The binder covers a mostly helical surface on an HTH DNA binding domain protein from unclassified Caudoviricetes, where a tyrosine and a phenylalanine lie among charged and polar side chains. The binder is an antibody Fv, with its heavy chain (HC) and light chain (LC) each numbered sequentially. Residues without either label belong to the target. All structures and outcomes here are model predictions, and experiments could show otherwise.

Target: MSKQTEIDKLKRRIETLVYENKFLKRENDRLVKKNERMRKKEEQRMKKAEEEEKKELAYFIKQQRTSLDLTRAELARSIGVSSSRLLNYEKGEGRLEGMKEVSEKINDFRKGKNKR

Starting design: VH: QVQLQQSDAELVKPGASVKISCKASGYTFTYRYYHWVKQKPEQGLEWIGYIITYDGETKYNEKFKGKATLTADKSSSTAYMQLNSLTSEDSAVYFCKMGANGYWGQGTTLTVSS VL: DIVMTQSQKFMSTSLGNRVSVTCKASQNVDDFLAWFQQKPGQSPKTLIYSASSRNSGVPDRFTGSGSGTDFTLTINNVQSEDLAEYFCQQDYRGRMTFGGGTKLEIK

In silico complex, binder last:
């Protein structure tokens, strides 16, 4: 087998690998873009879910307070938060984790009061 | 999204008891008021009571004390209403309702037939 | 108990018109007032909560107004699918009561 024949085999192998590499690079770019679009879509879905959770939690906070027959100032003092923060939470304005924390404090306050 | 799935329609005899379920999906079950509402044909709506899913605290319309018992199961995200000593006056559609945004179950028709 | 009164039991209107449904509470309910729509054989659908907040997916032709004891649901540009019964509901301090309903007919 001549050296020229081996060189020709290697050249064809290189051409195949170059083509395969180009295809894989294009496929990788496509998948990266697809993953970015899917991630952004999931972020928007999670944001909408969080907004709905805040609205329902705001209602829960306000109902708990009025069911205790307390003013915002009285409740805020009892659970150790500011009146302005409690007002914002009753409007659905605030961080979700803060609203959950206040909801827990109100529930614990109510349970302590009921035990008496 | 949020769904409240109630148990199927019931046909029962006077004096029996029934337990109506309301299964929640698509949201956190804790920190909710679950209300129960009675509606008769061509009539208004009557509030039966609520249960708070955080700790199971209940409040009842006086008209339904002794008639209705409200419970909730956090592990299955399901609220329940038991109706006792059924009479023809208890024949109605019963709804569960959650929150201020007012997610309503599809209703459960109860027929008490002598 | 807080009594909710809808003085109009029936209302009739034409497509494209504006109609107002009123509701009066016997005591102050602040903004703990909801409006819901019920079509024959269907479960209720909440339109308005907290007196004036439109629920998700509700057309902006539905508006709620009022506070305290006097509340109004306004339906602008009435459509054929608005044929239904409309109820006000209060849940002040967690106890719930309902108006008697207003049936809207569309000519």
């Amino acid at each position: 087998m001549s050296k020229q024949t081996e060189i020709d085999k290697l050249k064809r192998r290189i051409e195949t690998l170059v083509y395969e590499n180009k295809f894989l690079k294009r496929e990788n770019d496509r998948l990266v873009k697809k993953n970015e679009r899917m991630r952004k879509k999931e972020e928007q879905r999670m944001k909408k879910a969080e907004e709905e959770e805040k609205k329902e939690l705001a209602y829960f906070i306000k109902q708990q307070r009025t069911s205790l027959d307390l003013t915002r100032a009285e409740l805020a003092r009892s659970i150790g938060v500011s009146s302005s923060r409690l007002l914002n939470y009753e409007k659905g304005e605030g961080r979700l984790e803060g609203m959950k924390e206040v909801s827990e404090k109100i529930n614990d306050f109510r349970k302590g009061k009921n035990k008496r | 999204q949020v769904q409240l799935q109630q148990s199927d329609a019931e046909l029962v005899k006077p004096g029996a008891s029934v337990k109506i379920s309301c299964k929640a999906s698509g949201y956190t079950f804790t920190y909710r008021y679950y209300h129960w509402v009675k509606q008769k044909p061509e009539q208004g709506l009557e509030w039966i009571g609520y249960i708070i899913t955080y700790d199971g605290e209940t409040k009842y319309n006086e008209k339904f004390k002794g008639k209705a018992t409200l419970t909730a199961d956090k592990s299955s995200s399901t609220a329940y209403m038991q109706l006792n000593s059924l009479t023809s006056e208890d024949s109605a559609v019963y709804f569960c309702k959650m929150g201020a945004n007012g997610y309503w179950g599809q209703g459960t028709t109860l027929t008490v037939s002598s | 108990d807080i009594v909710m009164t809808q003085s109009q039991k029936f209302m009739s209107t034409s497509l494209g018109n504006r109609v107002s449904v009123t509701c009066k509470a016997s005591q102050n309910v602040d903004d703990f007032l909801a409006w819901f729509q019920q079509k024959p054989g269907q479960s209720p659908k909440t339109l308005i909560y907290s007196a004036s907040s439109r629920n998700s997916g509700v057309p902006d032709r539905f508006t709620g107004s009022g506070s305290g004891t006097d509340f109004t649901l306004t339906i602008n540009n009435v459509q054929s699918e608005d044929l239904a019964e409309y109820f006000c509901q209060q849940d002040y301090r967690g106890r719930m009561t309902f108006g008697g309903g207003t049936k809207l007919e569309i000519k």

At the start, the HC loops gather around the target's Phe60 and reach from Glu56 to Arg110, while the LC loops cover Tyr59 through Asp69. Each trial mutates the baseline, meaning the best design so far.

The first trial changes LC Phe32 to Tyr and LC Asp91 to Tyr, and the variant is predicted to underperform the baseline. In CDR-L1, LC Phe32 rests against Lys62, Gln63 and Thr66, while in CDR-L3, LC Asp91 hydrogen bonds to Tyr59 and Gln63. The added bulk may crowd this patch, but the variant cannot be placed reliably and neither mutation can be singled out.

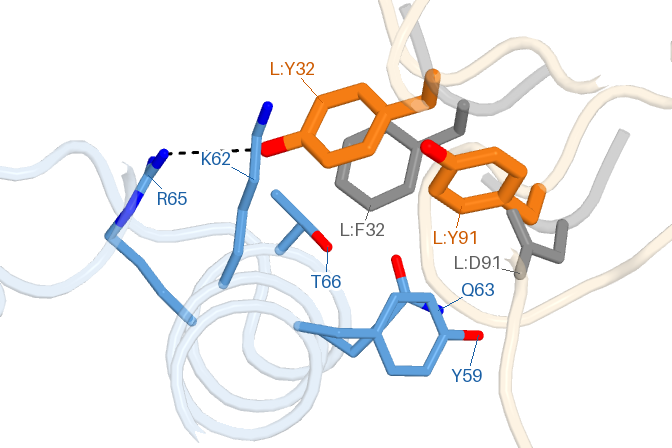
LC Phe32 to Tyr and LC Asp91 to Tyr near Tyr59, Lys62, Gln63 and Thr66, with old side chains gray, new ones orange and target residues blue. These views use one predicted model apiece and draw its polar contacts as dashes; the description keeps to bonds found in a majority of the models.

Against the baseline, a variant with HC Tyr31 to Asp and HC Tyr54 to Lys loses on predicted affinity. HC Tyr31 in CDR-H1 lies against Leu57, Phe60 and Ser103 and hydrogen bonds to Glu104. HC Tyr54 in CDR-H2 touches Glu104 and Asn107. Trading both rings for charges plausibly sacrifices that packing, though no dependable pose emerges to confirm it.

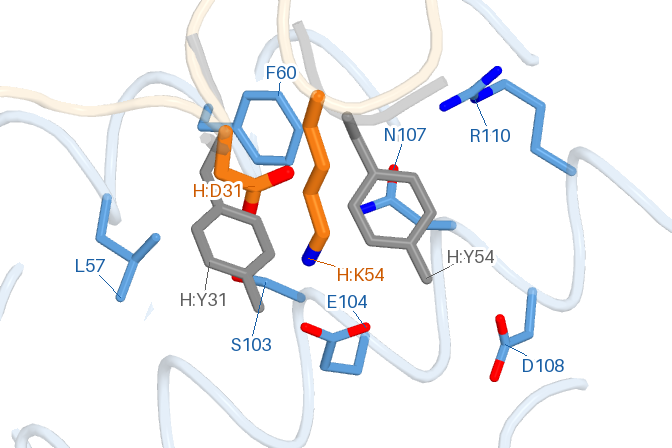
HC Tyr31 to Asp and HC Tyr54 to Lys, laid onto the earlier pose, near Leu57, Phe60, Glu104 and Asn107.

With LC Asp91 to Thr, the modelled hold on the target is neither firmer nor looser. Threonine keeps the hydrogen bond to Tyr59 and the backbone bond to Gln63, though the side-chain bond to Gln63 goes. A hydroxyl seems able to stand in for the carboxylate. The baseline stays.

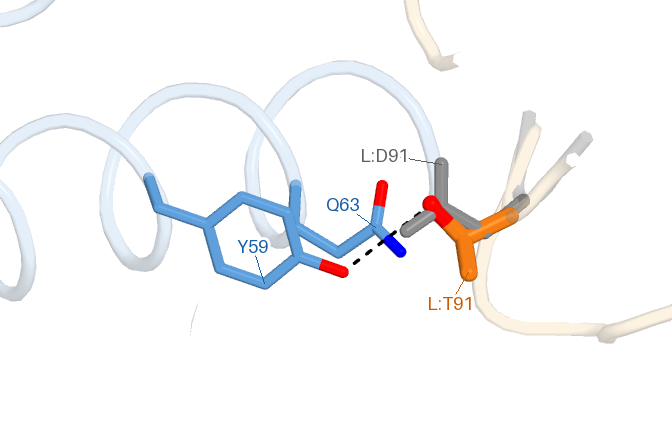
LC Asp91 to Thr beside Tyr59 and Gln63.

For HC Tyr33 to His, predicted binding improves. This CDR-H1 tyrosine packs against Phe60 and Gln63. Histidine keeps the Phe60 contact and hydrogen bonds to Gln63, while HC Tyr31 gains contact with Lys100. A smaller ring with polar nitrogens may better suit this border between aromatic and amide side chains. The mutation joins the baseline.

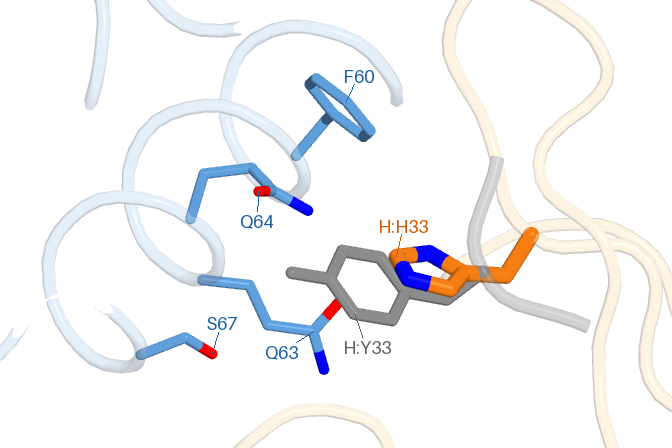
HC Tyr33 to His with Phe60, Gln63, Gln64 and Ser67.

Carrying HC Gly99 to His, the binder is expected to match the baseline. The CDR-H3 glycine only grazes Glu56, whereas histidine leans on Tyr59. HC Thr28 gains a hydrogen bond to Glu53, but HC Tyr31 leaves Phe60, so gains and losses may cancel. Glycine is kept.

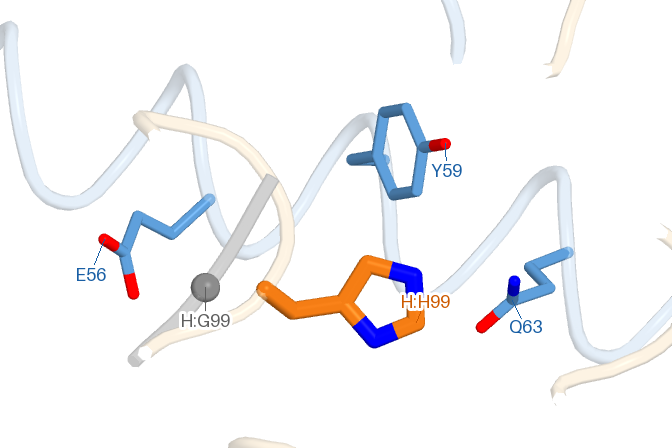
HC Gly99 to His near Glu56, Tyr59 and Gln63.

The LC Tyr92 to Ile variant ties with the baseline on computed affinity. The tyrosine's packing against Thr66 gives way to a backbone hydrogen bond with the same residue. This CDR-L3 ring appears dispensable, but replacing it brings no advantage and the baseline stands.

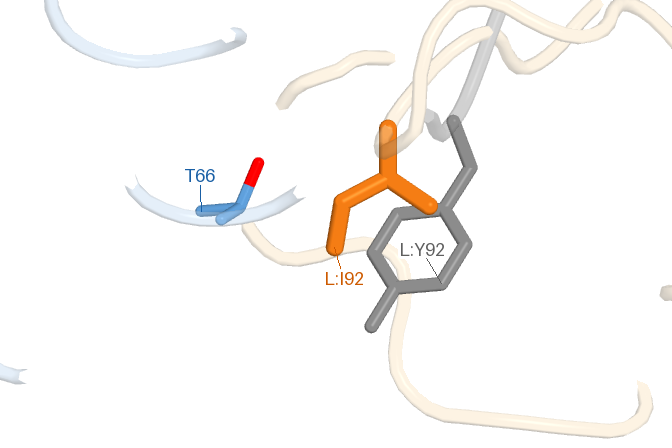
LC Tyr92 to Ile beside Thr66.

LC Asp91 to Val leaves the predicted hold looser than the baseline's. Only the backbone bond to Gln63 survives at this position, and HC His33 also loses its bond to Gln63. Valine is shaped much like the tolerated threonine but lacks its hydroxyl, which suggests that Tyr59 needs a hydrogen-bonding partner here. Aspartate stays.

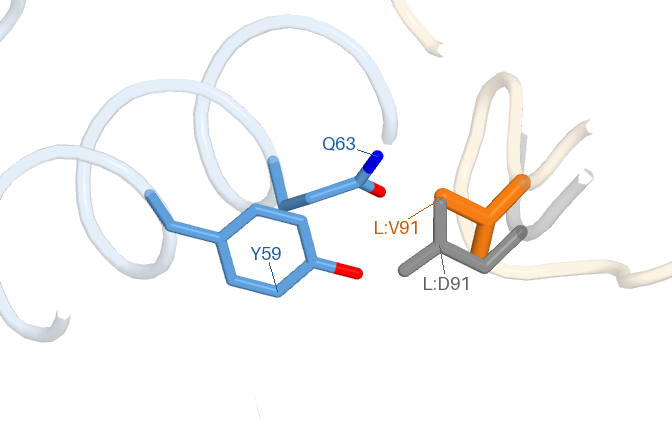
LC Asp91 to Val beside Tyr59 and Gln63.

After HC Ile52 to Thr, predicted binding persists about unchanged. The CDR-H2 isoleucine touches Phe60, while threonine makes no lasting contact with the target, and the bond from HC His33 to Gln63 disappears. The contacts do not explain why these losses cost so little. The mutation is not kept.

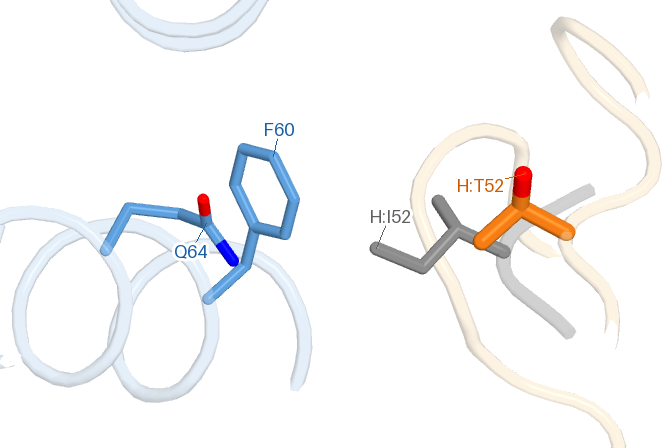
HC Ile52 to Thr near Phe60 and Gln64.

With LC Phe32 to Trp, the binder is predicted to underperform the baseline by a wide margin. Tryptophan still meets Tyr59, Lys62 and Gln63 but loses Thr66. The HC contacts shift too: HC His35 gains a bond to Tyr59, and HC Asn101 loses one to Glu56. The larger ring may push the whole Fv into a poorer fit. Phenylalanine remains.

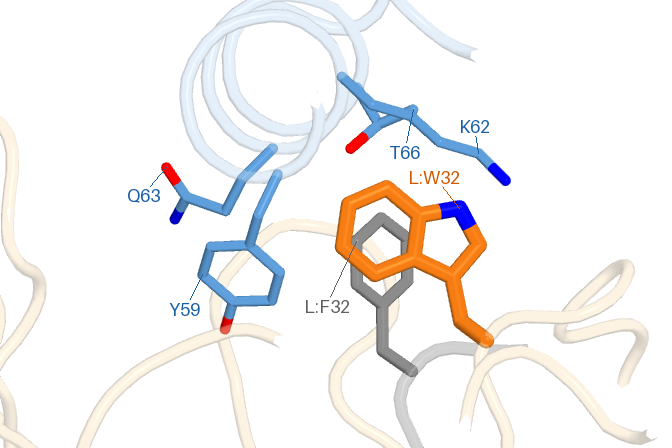
LC Phe32 to Trp among Tyr59, Lys62, Gln63 and Thr66.

Against the baseline, HC Glu57 to Gln wins on predicted affinity. The CDR-H2 glutamate forms a salt bridge with Arg110. Glutamine instead lies against that arginine and hydrogen bonds to Gln64. HC His33 loses its Gln63 bond, but it and HC His35 now engage Tyr59. The link to Gln64 and this resettling may outweigh the lost charge pair. The mutation is carried forward.

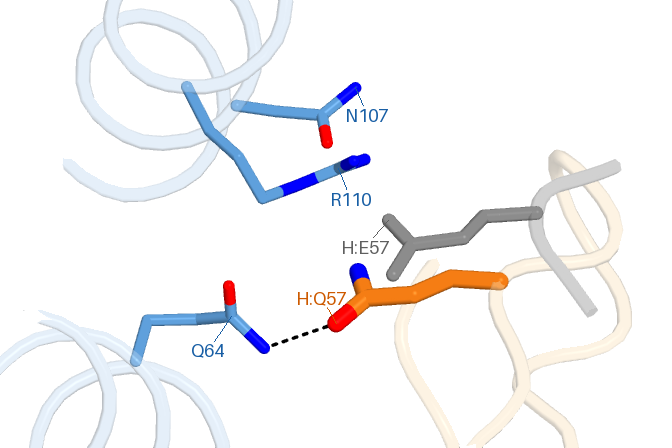
HC Glu57 to Gln with Gln64, Asn107 and Arg110.

Combining HC His33 to Tyr with HC Gly99 to Asn loosens the modelled hold. The restored tyrosine keeps Phe60, touches Gln63 and bonds to Gln64, but gives up histidine's contact with Tyr59. Asparagine, like glycine, hardly reaches the target, and HC His35 loses its Tyr59 bond. The result agrees with the earlier preference for histidine, although either mutation could contribute. Both are dropped.

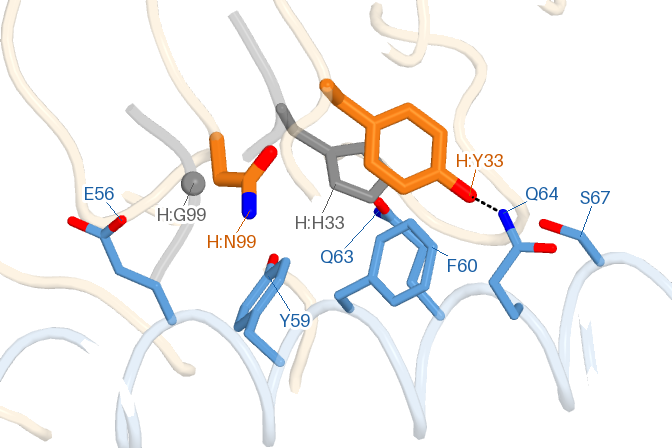
HC His33 to Tyr and HC Gly99 to Asn near Glu56, Tyr59, Phe60, Gln63 and Gln64.

For LC Arg93 to Leu with LC Gly94 to Gln, predicted binding deteriorates sharply. In the baseline, LC Arg93 touches Thr66, bonds through backbone to Ser67 and forms a salt bridge with Asp69, while LC Gly94 makes a backbone bond to Gln63. Leucine cannot pair with Asp69, and glutamine may crowd or stiffen the loop. With no trustworthy pose, both explanations remain tentative. Neither mutation is kept.

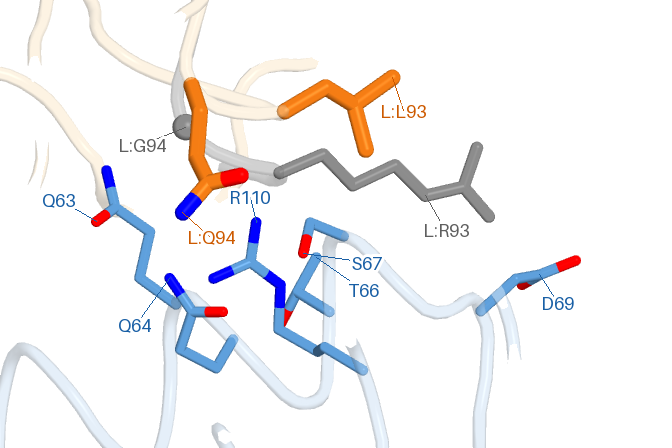
LC Arg93 to Leu and LC Gly94 to Gln near Gln63, Thr66, Ser67 and Asp69.

Carrying HC Phe29 to Ser and HC Asp55 to Asn, the binder is predicted to outperform the baseline. In CDR-H1, phenylalanine lies against Glu52, Glu53 and Glu56, whereas serine hydrogen bonds to Glu53 and still touches Glu56. In CDR-H2, asparagine exchanges a salt bridge with Arg110 for a hydrogen bond to Asn107. A hydroxyl plausibly suits the acidic patch, and one amide can pair well with another, but the credit cannot be divided. Both enter the baseline.

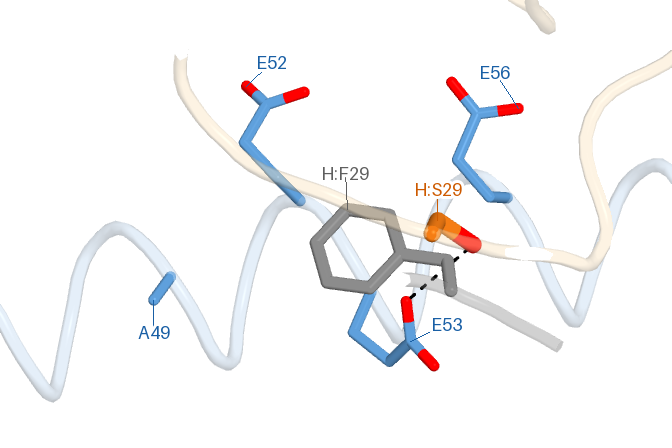
HC Phe29 to Ser near Glu52, Glu53 and Glu56.

A variant with HC Tyr54 to Phe and HC Asn101 to Lys loses to the baseline on computed affinity. Phenylalanine keeps Phe60 but loses the Glu104 hydrogen bond and the Asn107 contact. In CDR-H3, lysine gains a salt bridge with Glu52 but puts a positive charge beside Lys55, to which asparagine hydrogen bonds. The missing hydroxyl, the repulsion or both could be responsible. The baseline is unchanged.

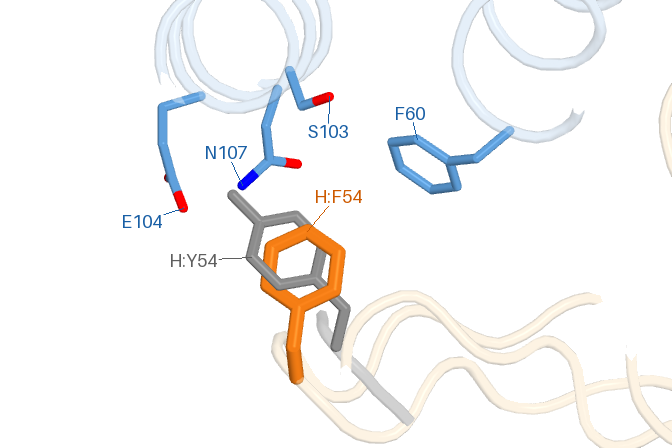
HC Tyr54 to Phe near Phe60, Glu104 and Asn107.

With HC Arg32 to Ala and HC Gln57 to Glu, the predicted hold is about as firm as the baseline's. Alanine still touches Glu56 but loses arginine's salt bridge to it. Glutamate restores the Arg110 salt bridge while keeping the Gln64 bond. The changes may offset each other, and reaching Gln64 may matter more than being neutral. Neither is adopted.

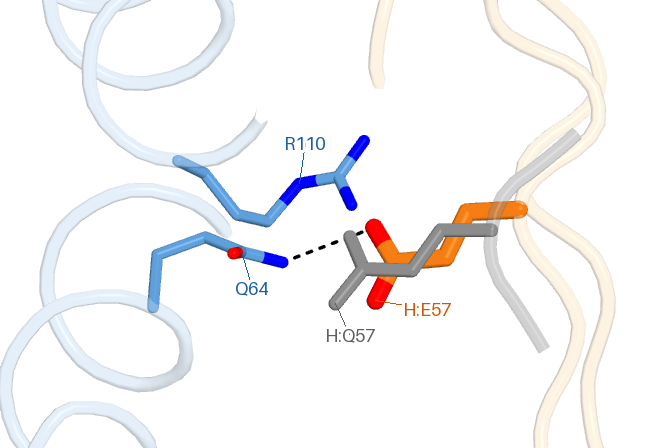
HC Gln57 to Glu with Gln64 and Arg110.

The best design overall carries HC Phe29 to Ser, HC Tyr33 to His, HC Asp55 to Asn and HC Glu57 to Gln, with the LC unchanged. It is predicted to bind far better than the start, and its modelled interface is moderately confident.

Final design: VH: QVQLQQSDAELVKPGASVKISCKASGYTSTYRHYHWVKQKPEQGLEWIGYIITYNGQTKYNEKFKGKATLTADKSSSTAYMQLNSLTSEDSAVYFCKMGANGYWGQGTTLTVSS VL: DIVMTQSQKFMSTSLGNRVSVTCKASQNVDDFLAWFQQKPGQSPKTLIYSASSRNSGVPDRFTGSGSGTDFTLTINNVQSEDLAEYFCQQDYRGRMTFGGGTKLEIK

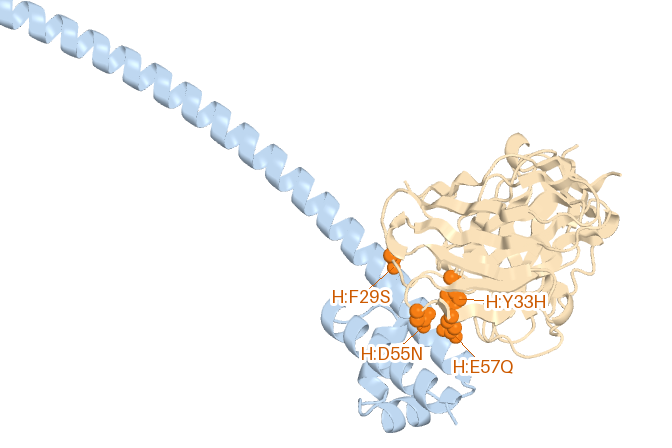
The final complex, with the target pale blue, the binder pale orange and side chains that differ from the start as orange spheres.

The predictions favor rings around the target's Tyr59 and Phe60: histidine at HC position 33, phenylalanine at LC position 32 and, on evidence from paired mutations only, tyrosines at HC positions 31 and 54. Tyr59 also appears to want a small hydrogen-bonding side chain, aspartate or threonine, at LC position 91. LC Arg93 and LC Gly94 are best retained together along Gln63 to Asp69.

Toward the edges, the predictions favor polar partners: HC Gln57 for Gln64, and the jointly tested HC Ser29 and HC Asn55 for Glu53 and Asn107. Salt bridges to Arg110 appear optional, and HC positions 52 and 99 and LC position 92 tolerate some change. The predictions argue against tryptophan at LC position 32, valine at LC position 91 and, less certainly, replacing the HC tyrosines with charges or setting a lysine beside Lys55.